Mutations in a minibinder against a PIN domain-containing protein

The target was a PIN domain-containing protein from a Euryarchaeota archaeon.

Target sequence: MPTKAVLDSNVFLFGFERPRSNSHRILEKLAAGELRGVVTDRIVREVIGYLRKYYGKDLAVQFRGYILSTCDLILEADLDVRSDLVFLVGEKDAGALAAARALGLARLVSTDRDFARAPERRTPREFLVELREKPAPSDE

Starting binder sequence: MTVKELVERNPYPVKEALKYYRMVVFFGSLVIPLAERLLRETDSEKVKKENIDIIKSSLDAMEKYFKKFLYYVKKLK

Co-folded model of the target and the binder:
């Protein structure tokens, strides 16, 4: 069974734009089937919205196909996004944390410091080290 | 001519060329692990079909974006 973790939008964007990053190595592991991602509909919208705006519709469609083939989609409407999660990580980010907790996942991977208060949060670097991988020199 | 001078003279074509180069590199980086996964033959027929489709679309995307990359490289002065 592959390791399973919630992946925040910045992992996809940083990994796409910086091929030598730890985030990119995570995207390669998704393709290899060594990792299974979990994303919310908000995460997908954020990634696809950014890519459509800066790189164009065709890339955005292709990248969405990559996400949906390598990750499980959880709709935020199906989650109980409790007020304590909103207090902990903010309204924007509480859905991703709620998804991790609803699935009993120990890990949520993000470069965003707003998640630092959540015990599930791993930077891409920390996550790769936990997978016994040599991380890239990149700080993220 | 240095890379800095090239960028300064051609900000838009360099920006577009870099954009398409990133697309080529990204899709290229997916093909190898997907192909190695197929060679392992451990996946269901559904997953294998999905992975083959991703390989095909990635190769098609790489060809398309590489042509766009070359188009903008040819505009550099």
């Amino acid at each position: 069974m592959p390791t399973k973790a919630v992946l925040d939008s910045n992992v996809f964007l940083f990994g796409f734009e910086r091929p030598r990053s730890n985030s990119h190595r995570i995207l390669e592991k998704l393709a290899a089937g060594e990792l299974r991602g979990v994303v919310t509909d908000r995460i997908v919208r954020e990634v696809i919205g950014y890519l459509r705006k800066y790189y164009g519709k065709d890339l955005a469609v292709q990248f969405r196909g990559y996400i949906l083939s390598t990750c499980d989609l959880i709709l935020e409407a199906d989650l109980d996004v409790r007020s304590d999660l909103v207090f902990l990580v903010g309204e924007k980010d509480a859905g991703a944390l709620a998804a991790a907790r609803a699935l009993g996942l120990a890990r949520l991977v993000s470069t965003d410091r707003d998640f630092a208060r959540a015990p599930e949060r791993r930077t891409p670097r920390e996550f790769l080290v936990e997978l016994r991988e040599k991380p890239a020199p990149s700080d993220e | 001519m240095t890379v800095k001078e090239l960028v300064e003279r051609n900000p838009y074509p360099v920006k577009e060329a870099l954009k398409y180069y990133r697309m080529v590199v990204f899709f290229g980086s997916l093909v190898i692990p997907l192909a190695e996964r197929l060679l392992r033959e451990t996946d269901s027929e559904k997953v294998k079909k999905e992975n083959i489709d991703i390989i095909k679309s990635s190769l098609d995307a790489m060809e398309k974006y590489f042509k766009k990359f070359l188009y903008y490289v040819k505009k550099l002065k």

All structures and binding outcomes described here were computed, not measured.

The first candidate put histidine in place of the binder's Arg22 and tryptophan in place of Arg37, and its predicted interaction with the target was weaker than that of the starting design, the initial reference. Both arginines sat on the binder's second helix, where Arg22 hydrogen-bonded to target Tyr55 and Arg37 lay against target Ala32 and Gly33. The variant could not be placed reliably, so neither mutation could be singled out.

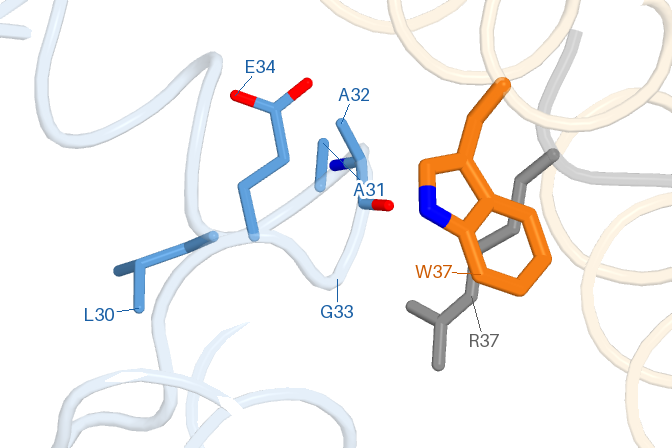
Tryptophan in place of Arg37 near target Ala32 and Gly33, with the old side chain gray, the new one orange and target residues blue. Each close-up shows one of several predicted models, with close polar atoms joined by dashes; a bond that most other predictions lack is treated as absent in the text.

Aspartate in place of Lys19, with glutamate in place of Arg22, was flagged in the prediction as probably far looser than the reference. Both original residues had touched target Tyr55, and no dependable pose emerged without them. Two new negative charges may have been unwelcome so near target Glu17.

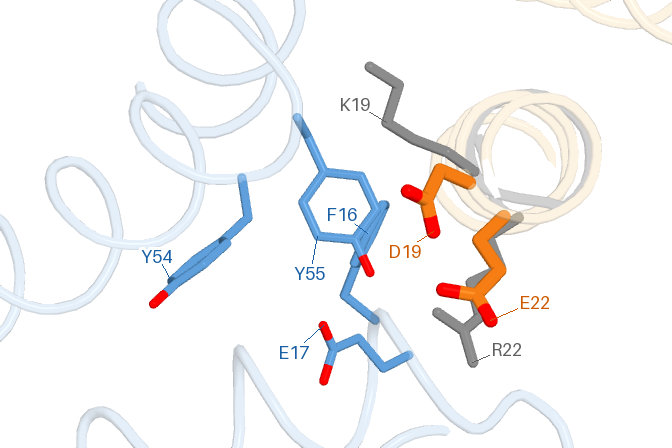
Aspartate in place of Lys19 and glutamate in place of Arg22, laid onto the reference pose near target Glu17 and Tyr55.

Glutamine in place of Ser29 and threonine in place of Pro33 were expected to make the binder less potent at binding. Ser29 had hydrogen-bonded to target His24, and Pro33 had rested on target Ala31 and Ala32. This stretch may suit compact side chains, but the modelled complex was too uncertain to tell.

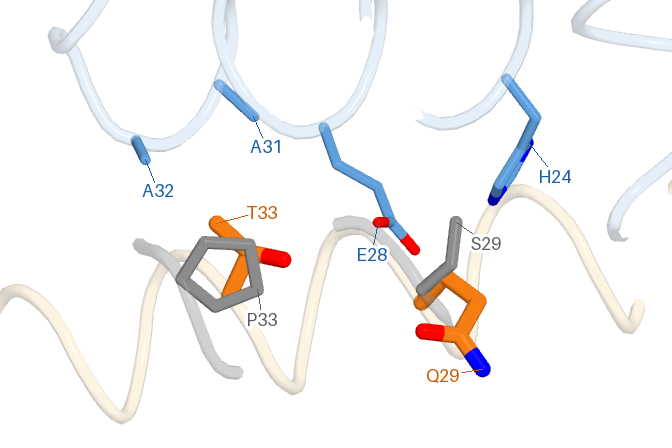
Glutamine in place of Ser29 and threonine in place of Pro33, with target His24, Glu28, Ala31 and Ala32.

With phenylalanine in place of Val25 and histidine in place of Arg40, the predicted interaction was weakened. Val25 had touched Pro19 in a target loop, while Arg40 had hydrogen-bonded to the backbone of target Ala32. Without a trustworthy pose, crowding by the phenyl ring could not be distinguished from loss of the arginine's reach.

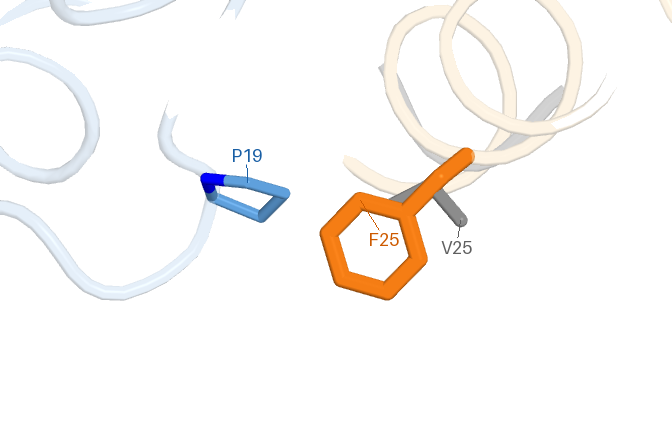
Phenylalanine in place of Val25, beside target Pro19.

Tyrosine in place of Arg22 and glutamine in place of Lys64 came out of the calculation as probably looser. Lys64, on the binder's third helix, had formed a salt bridge with target Asp58, which neutral glutamine could not reproduce. That was a plausible cost, although the candidate's placement was too doubtful to show what the tyrosine did.

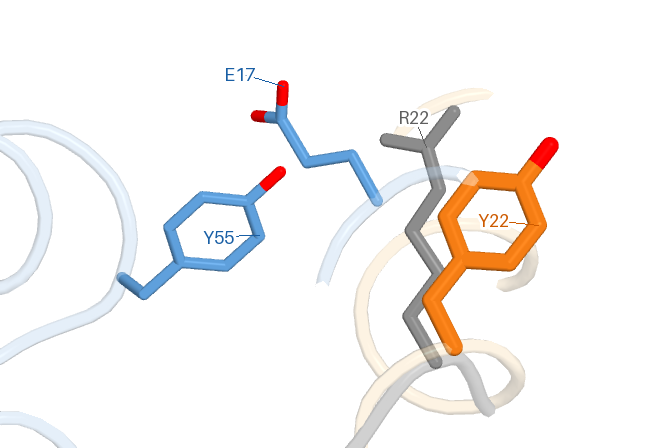
Tyrosine in place of Arg22, with target Glu17 and Tyr55.

Valine in place of Phe26 and lysine in place of Arg37 were predicted to make the binder far more potent at binding. Val26 kept the ring's contacts with target Phe16 and Phe63 but not Tyr66, and Lys37 touched target Ala32 but not Gly33. Elsewhere, binder Arg22 gained packing against target Phe16 and Glu17 and a hydrogen bond to the Glu17 backbone, while binder Pro33 and Arg40 lost their contacts. A closer fit around Arg22 may have helped, but the contacts did not readily explain so large a gain or assign it to either mutation. Both were carried forward in the new reference.

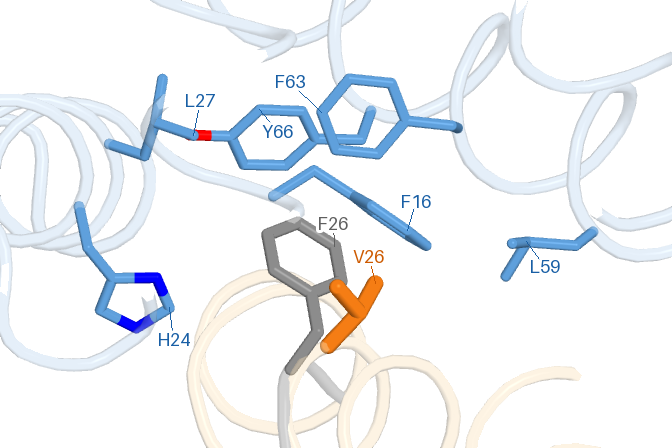
Valine in place of Phe26, among target Phe16, Leu59, Phe63 and Tyr66.

In the candidate with lysine in place of Met23 and arginine in place of Lys37, the computed interaction was greatly weakened. Met23 had lain against target Tyr55 and Leu59. The lysine stayed on Tyr55 and hydrogen-bonded to its backbone but lost Leu59, while Arg37 added hydrogen bonds to the backbone of target Ala31 and Ala32. The new bonds apparently could not pay for putting a charge where methionine had covered a hydrophobic surface.

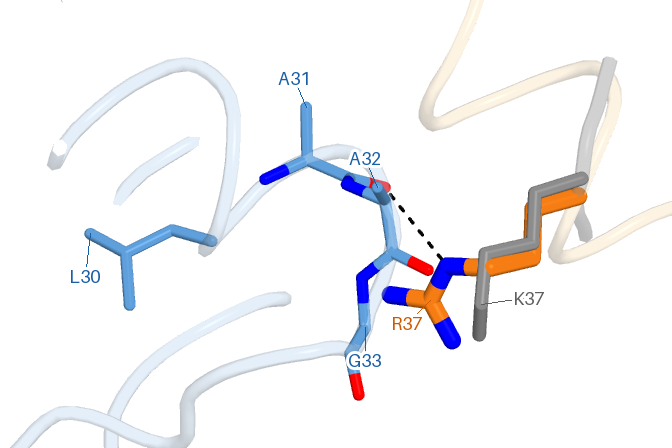
Arginine in place of Lys37, near target Ala31, Ala32 and Gly33.

Serine in place of Val26, together with leucine in place of Phe27, was modelled as probably much looser. Val26 had contacted target Phe16 and Phe63, and Phe27 had covered target Leu59 and Gln62. No convincing binding position was found, perhaps because shrinking both neighbours removed too much nonpolar surface from the middle of the interface.

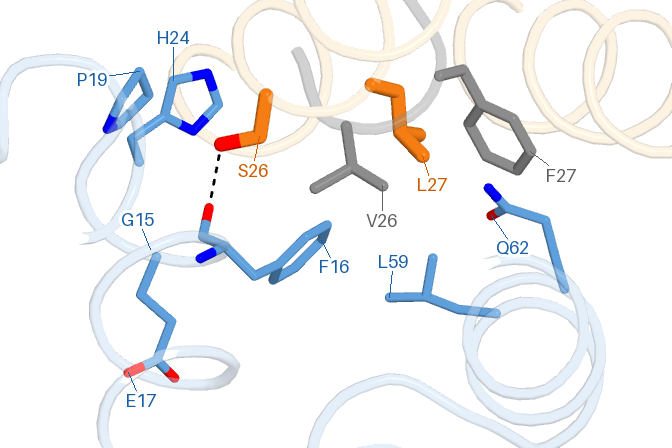
Serine in place of Val26 and leucine in place of Phe27, with target Phe16, Leu59 and Gln62.

Phenylalanine in place of both Arg22 and Val26 was expected to render the binder more potent at binding. Phe22 gave up the arginine's hydrogen bonds but still packed against target Phe16, Glu17 and Tyr55, and it also reached Pro19. The restored Phe26 touched target Leu59, Gln62 and Tyr66 as well as Phe16 and Phe63, although binder Leu34 lost contact with Tyr66. Fuller coverage of this largely hydrophobic patch was the likely benefit, with neither ring's share isolated. This candidate, still carrying Lys37, became the reference.

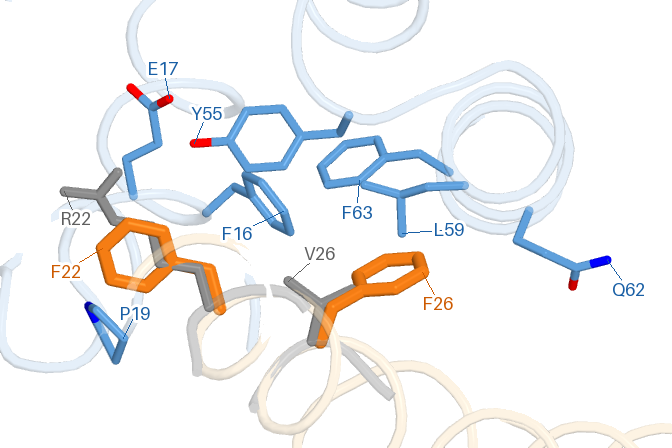
Phenylalanine in place of Arg22 and Val26, with target Phe16, Pro19, Tyr55, Leu59 and Phe63.

With tryptophan in place of Phe27 and aspartate in place of Leu34, the predicted interaction was much weaker. Trp27 kept the contacts with target Leu59 and Gln62. Asp34 still touched target Ala31 but exchanged packing on Thr70 for a hydrogen bond to Ser69. The binder also shifted, and its Phe22 came away from target Tyr55. Either partial burial of a carboxylate or the bulk of the indole could have been responsible.

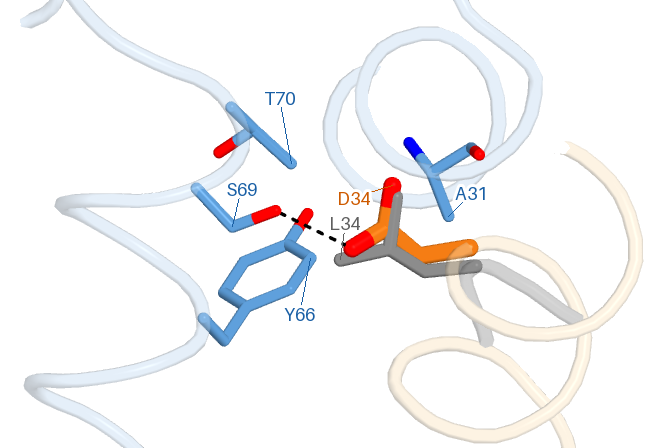
Aspartate in place of Leu34, near target Ala31, Ser69 and Thr70.

Arginine in place of Lys19 and alanine in place of Leu34 were flagged by the calculation as probably far looser. Arg19 lay against target Tyr55 just as the lysine had, whereas Ala34 only grazed target Ala31 and no longer reached Thr70. Lost leucine packing was therefore the likelier cause, consistent with the aspartate result at that position.

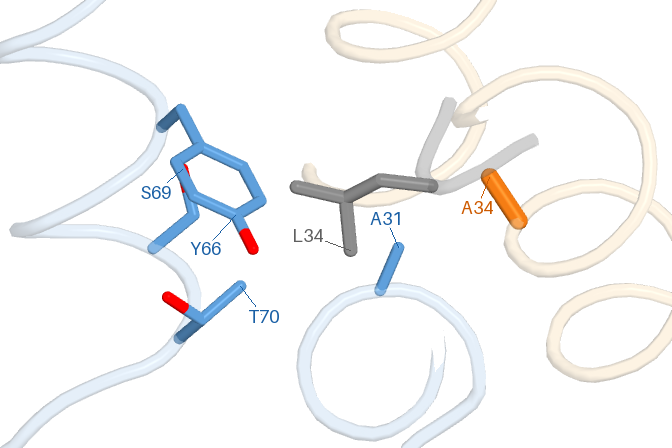
Alanine in place of Leu34, with target Ala31, Tyr66 and Thr70.

Arginine in place of Phe22 and lysine in place of Leu38 were predicted to leave binding about equally potent. Arg22 lost target Pro19 but recovered its hydrogen bonds to Tyr55 and the Glu17 backbone. Lys38 hydrogen-bonded to target Ser69, where the leucine had made no lasting contact. Polar contacts seemed able to stand in for the ring's packing, which cautioned against crediting the earlier gain to Phe22 alone. The reference was unchanged.

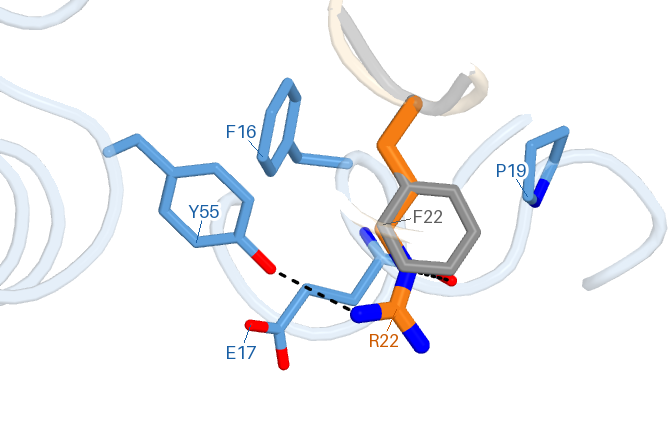
Arginine in place of Phe22, beside target Phe16, Glu17, Pro19 and Tyr55.

In the candidate with tryptophan in place of Phe22 and histidine in place of Leu30, the modelled interaction was greatly weakened. The binder's Leu30 had nestled among target His24, Leu27, Glu28 and Tyr66. A polar imidazole may have suited that site poorly, or the indole may have been too large at position 22, but there was no reliable pose to decide between them.

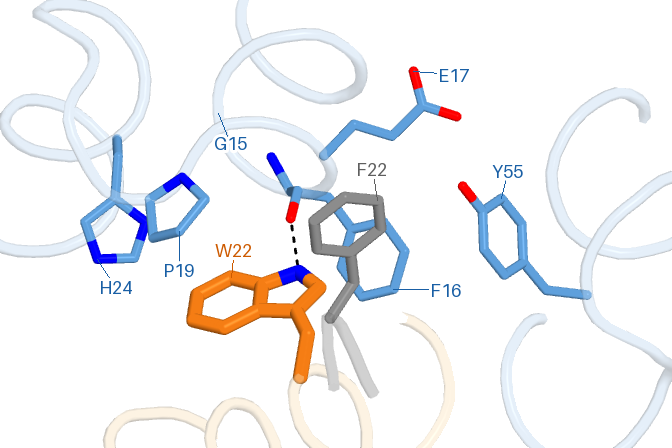
Tryptophan in place of Phe22, with target Phe16, Glu17, Pro19 and Tyr55.

Arginine in place of Lys37 and lysine in place of Leu38 were, by prediction, probably indistinguishable from the reference, and were not kept. Arg37 retained the packing on target Ala32 and Gly33 and added hydrogen bonds to the Ala31 and Ala32 backbone, while Lys38 bonded to target Ser69. Such peripheral bonds may gain little because water competes for them. The tolerance of Arg37 here also pointed to Lys23 as the problem in that earlier pairing.

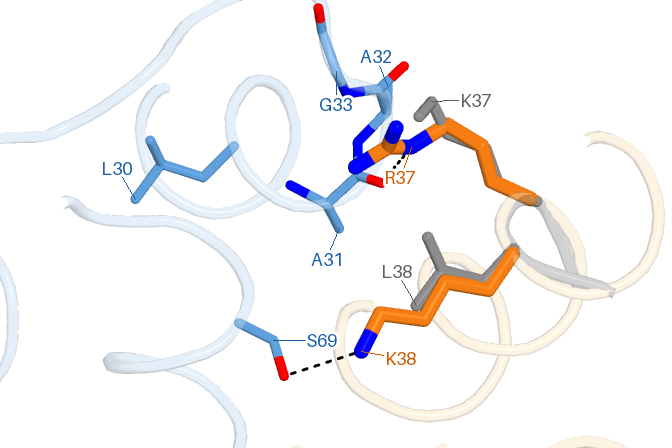
Arginine in place of Lys37 and lysine in place of Leu38, near target Ala31, Ala32, Gly33 and Ser69.

Lysine in place of Phe26 and valine in place of Leu30 were expected to make binding far less potent. Lys26 hydrogen-bonded to the backbone of target Phe16 and Glu17 and left Gln62, Phe63 and Tyr66, while Val30 touched target Phe16 instead of the leucine's partners. The whole binder moved: its Phe27 and Leu34 found additional contacts, but Lys19 lost target Tyr55 and Phe22 lost target Phe16 and Glu17. This suggested that the original hydrophobic pair had held the helix in register.

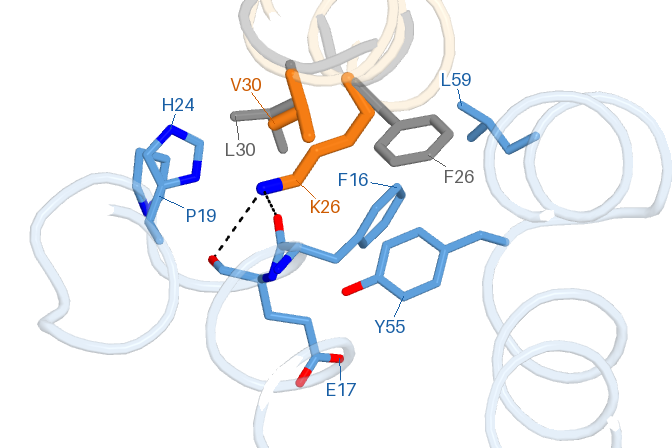
Lysine in place of Phe26 and valine in place of Leu30, with the reference laid onto the new pose near target Phe16, Glu17 and Tyr55.

With lysine in place of both Glu36 and Tyr71, the predicted interaction was preserved. Neither position, on the binder's second and third helices respectively, held a steady contact with the target before or after. Binder Ser29 lost its hydrogen bond to target His24, suggesting that this bond was dispensable. The reference stayed as it was.

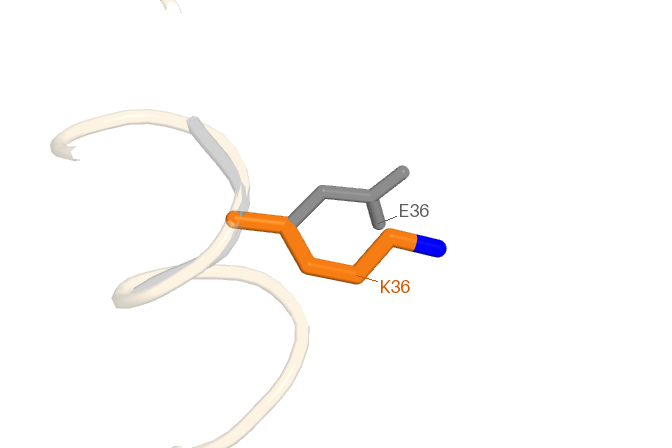
Lysine in place of Glu36, with no target residue close enough to be drawn.

Histidine in place of Phe26 and phenylalanine in place of Leu30 were computed to be probably much looser. The originals had both touched target Tyr66 and between them spanned the centre of the site, and the variant could not be positioned with confidence. Aromatic character alone seemed insufficient, with histidine perhaps too polar and phenylalanine too bulky for their respective places.

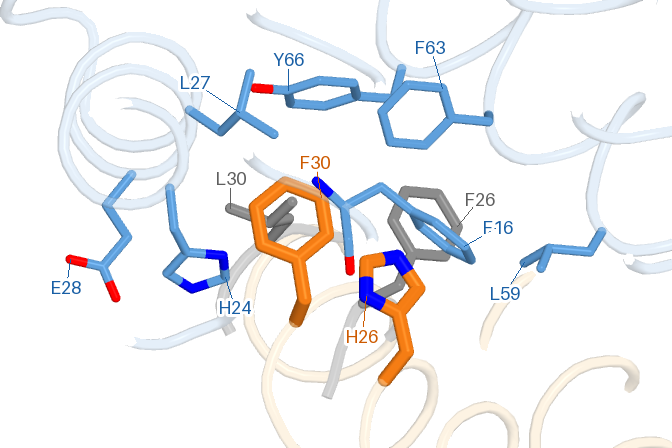
Histidine in place of Phe26 and phenylalanine in place of Leu30, among target Phe16, His24, Leu27, Phe63 and Tyr66.

Leucine in place of Val7 and lysine in place of Phe22 were predicted to leave the binder about equally potent at binding. Position 7, on the binder's first helix, made no persistent contact with either side chain. Lys22 lost target Pro19 but packed against Phe16 and Glu17, formed a salt bridge with Glu17 and hydrogen-bonded to Tyr55, apparently a fair exchange for the ring. Neither mutation was adopted.

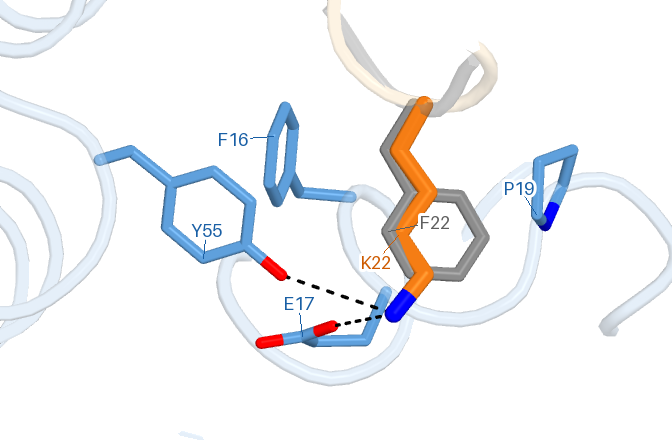
Lysine in place of Phe22, with target Phe16, Glu17, Pro19 and Tyr55.

The best design overall was the candidate that introduced Phe22 and restored Phe26. It differed from the start only by phenylalanine in place of Arg22 and lysine in place of Arg37, yet its predicted binding was far better, and its interface was modelled with confidence.

Final binder sequence: MTVKELVERNPYPVKEALKYYFMVVFFGSLVIPLAEKLLRETDSEKVKKENIDIIKSSLDAMEKYFKKFLYYVKKLK

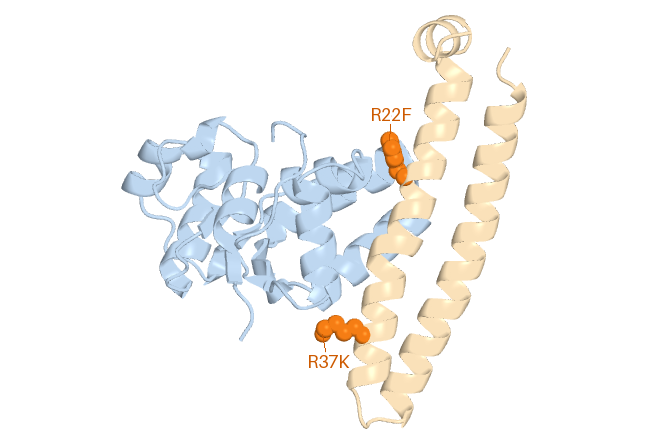
The whole final complex, with the target pale blue, the binder pale orange and the changed side chains, Phe22 and Lys37, as orange spheres.

The predictions favored a binder that laid a continuous hydrophobic stripe along its second helix. At its centre were Phe26, against target Phe16, Leu59, Phe63 and Tyr66, and Leu30, against target His24, Leu27, Glu28 and Tyr66. Binder Met23 and Phe27 extended the stripe over target Leu59, and binder Leu34 carried it to target Ala31 and Thr70. Valine also served at position 26 in one setting. Because mutations came in pairs, these individual preferences remained inferences.

The ends of the stripe were more permissive. Binder position 22 accepted phenylalanine or a long, positively charged side chain near target Glu17 and Tyr55, and position 37 took lysine or, alongside Lys38, arginine. The predictions argued against acidic residues at positions 19 and 22, polar or charged residues within the stripe, trimming Leu34, and larger rings at positions 22, 25, 27 and 30. Above all, they favored keeping the central nonpolar packing over trading it for extra hydrogen bonds.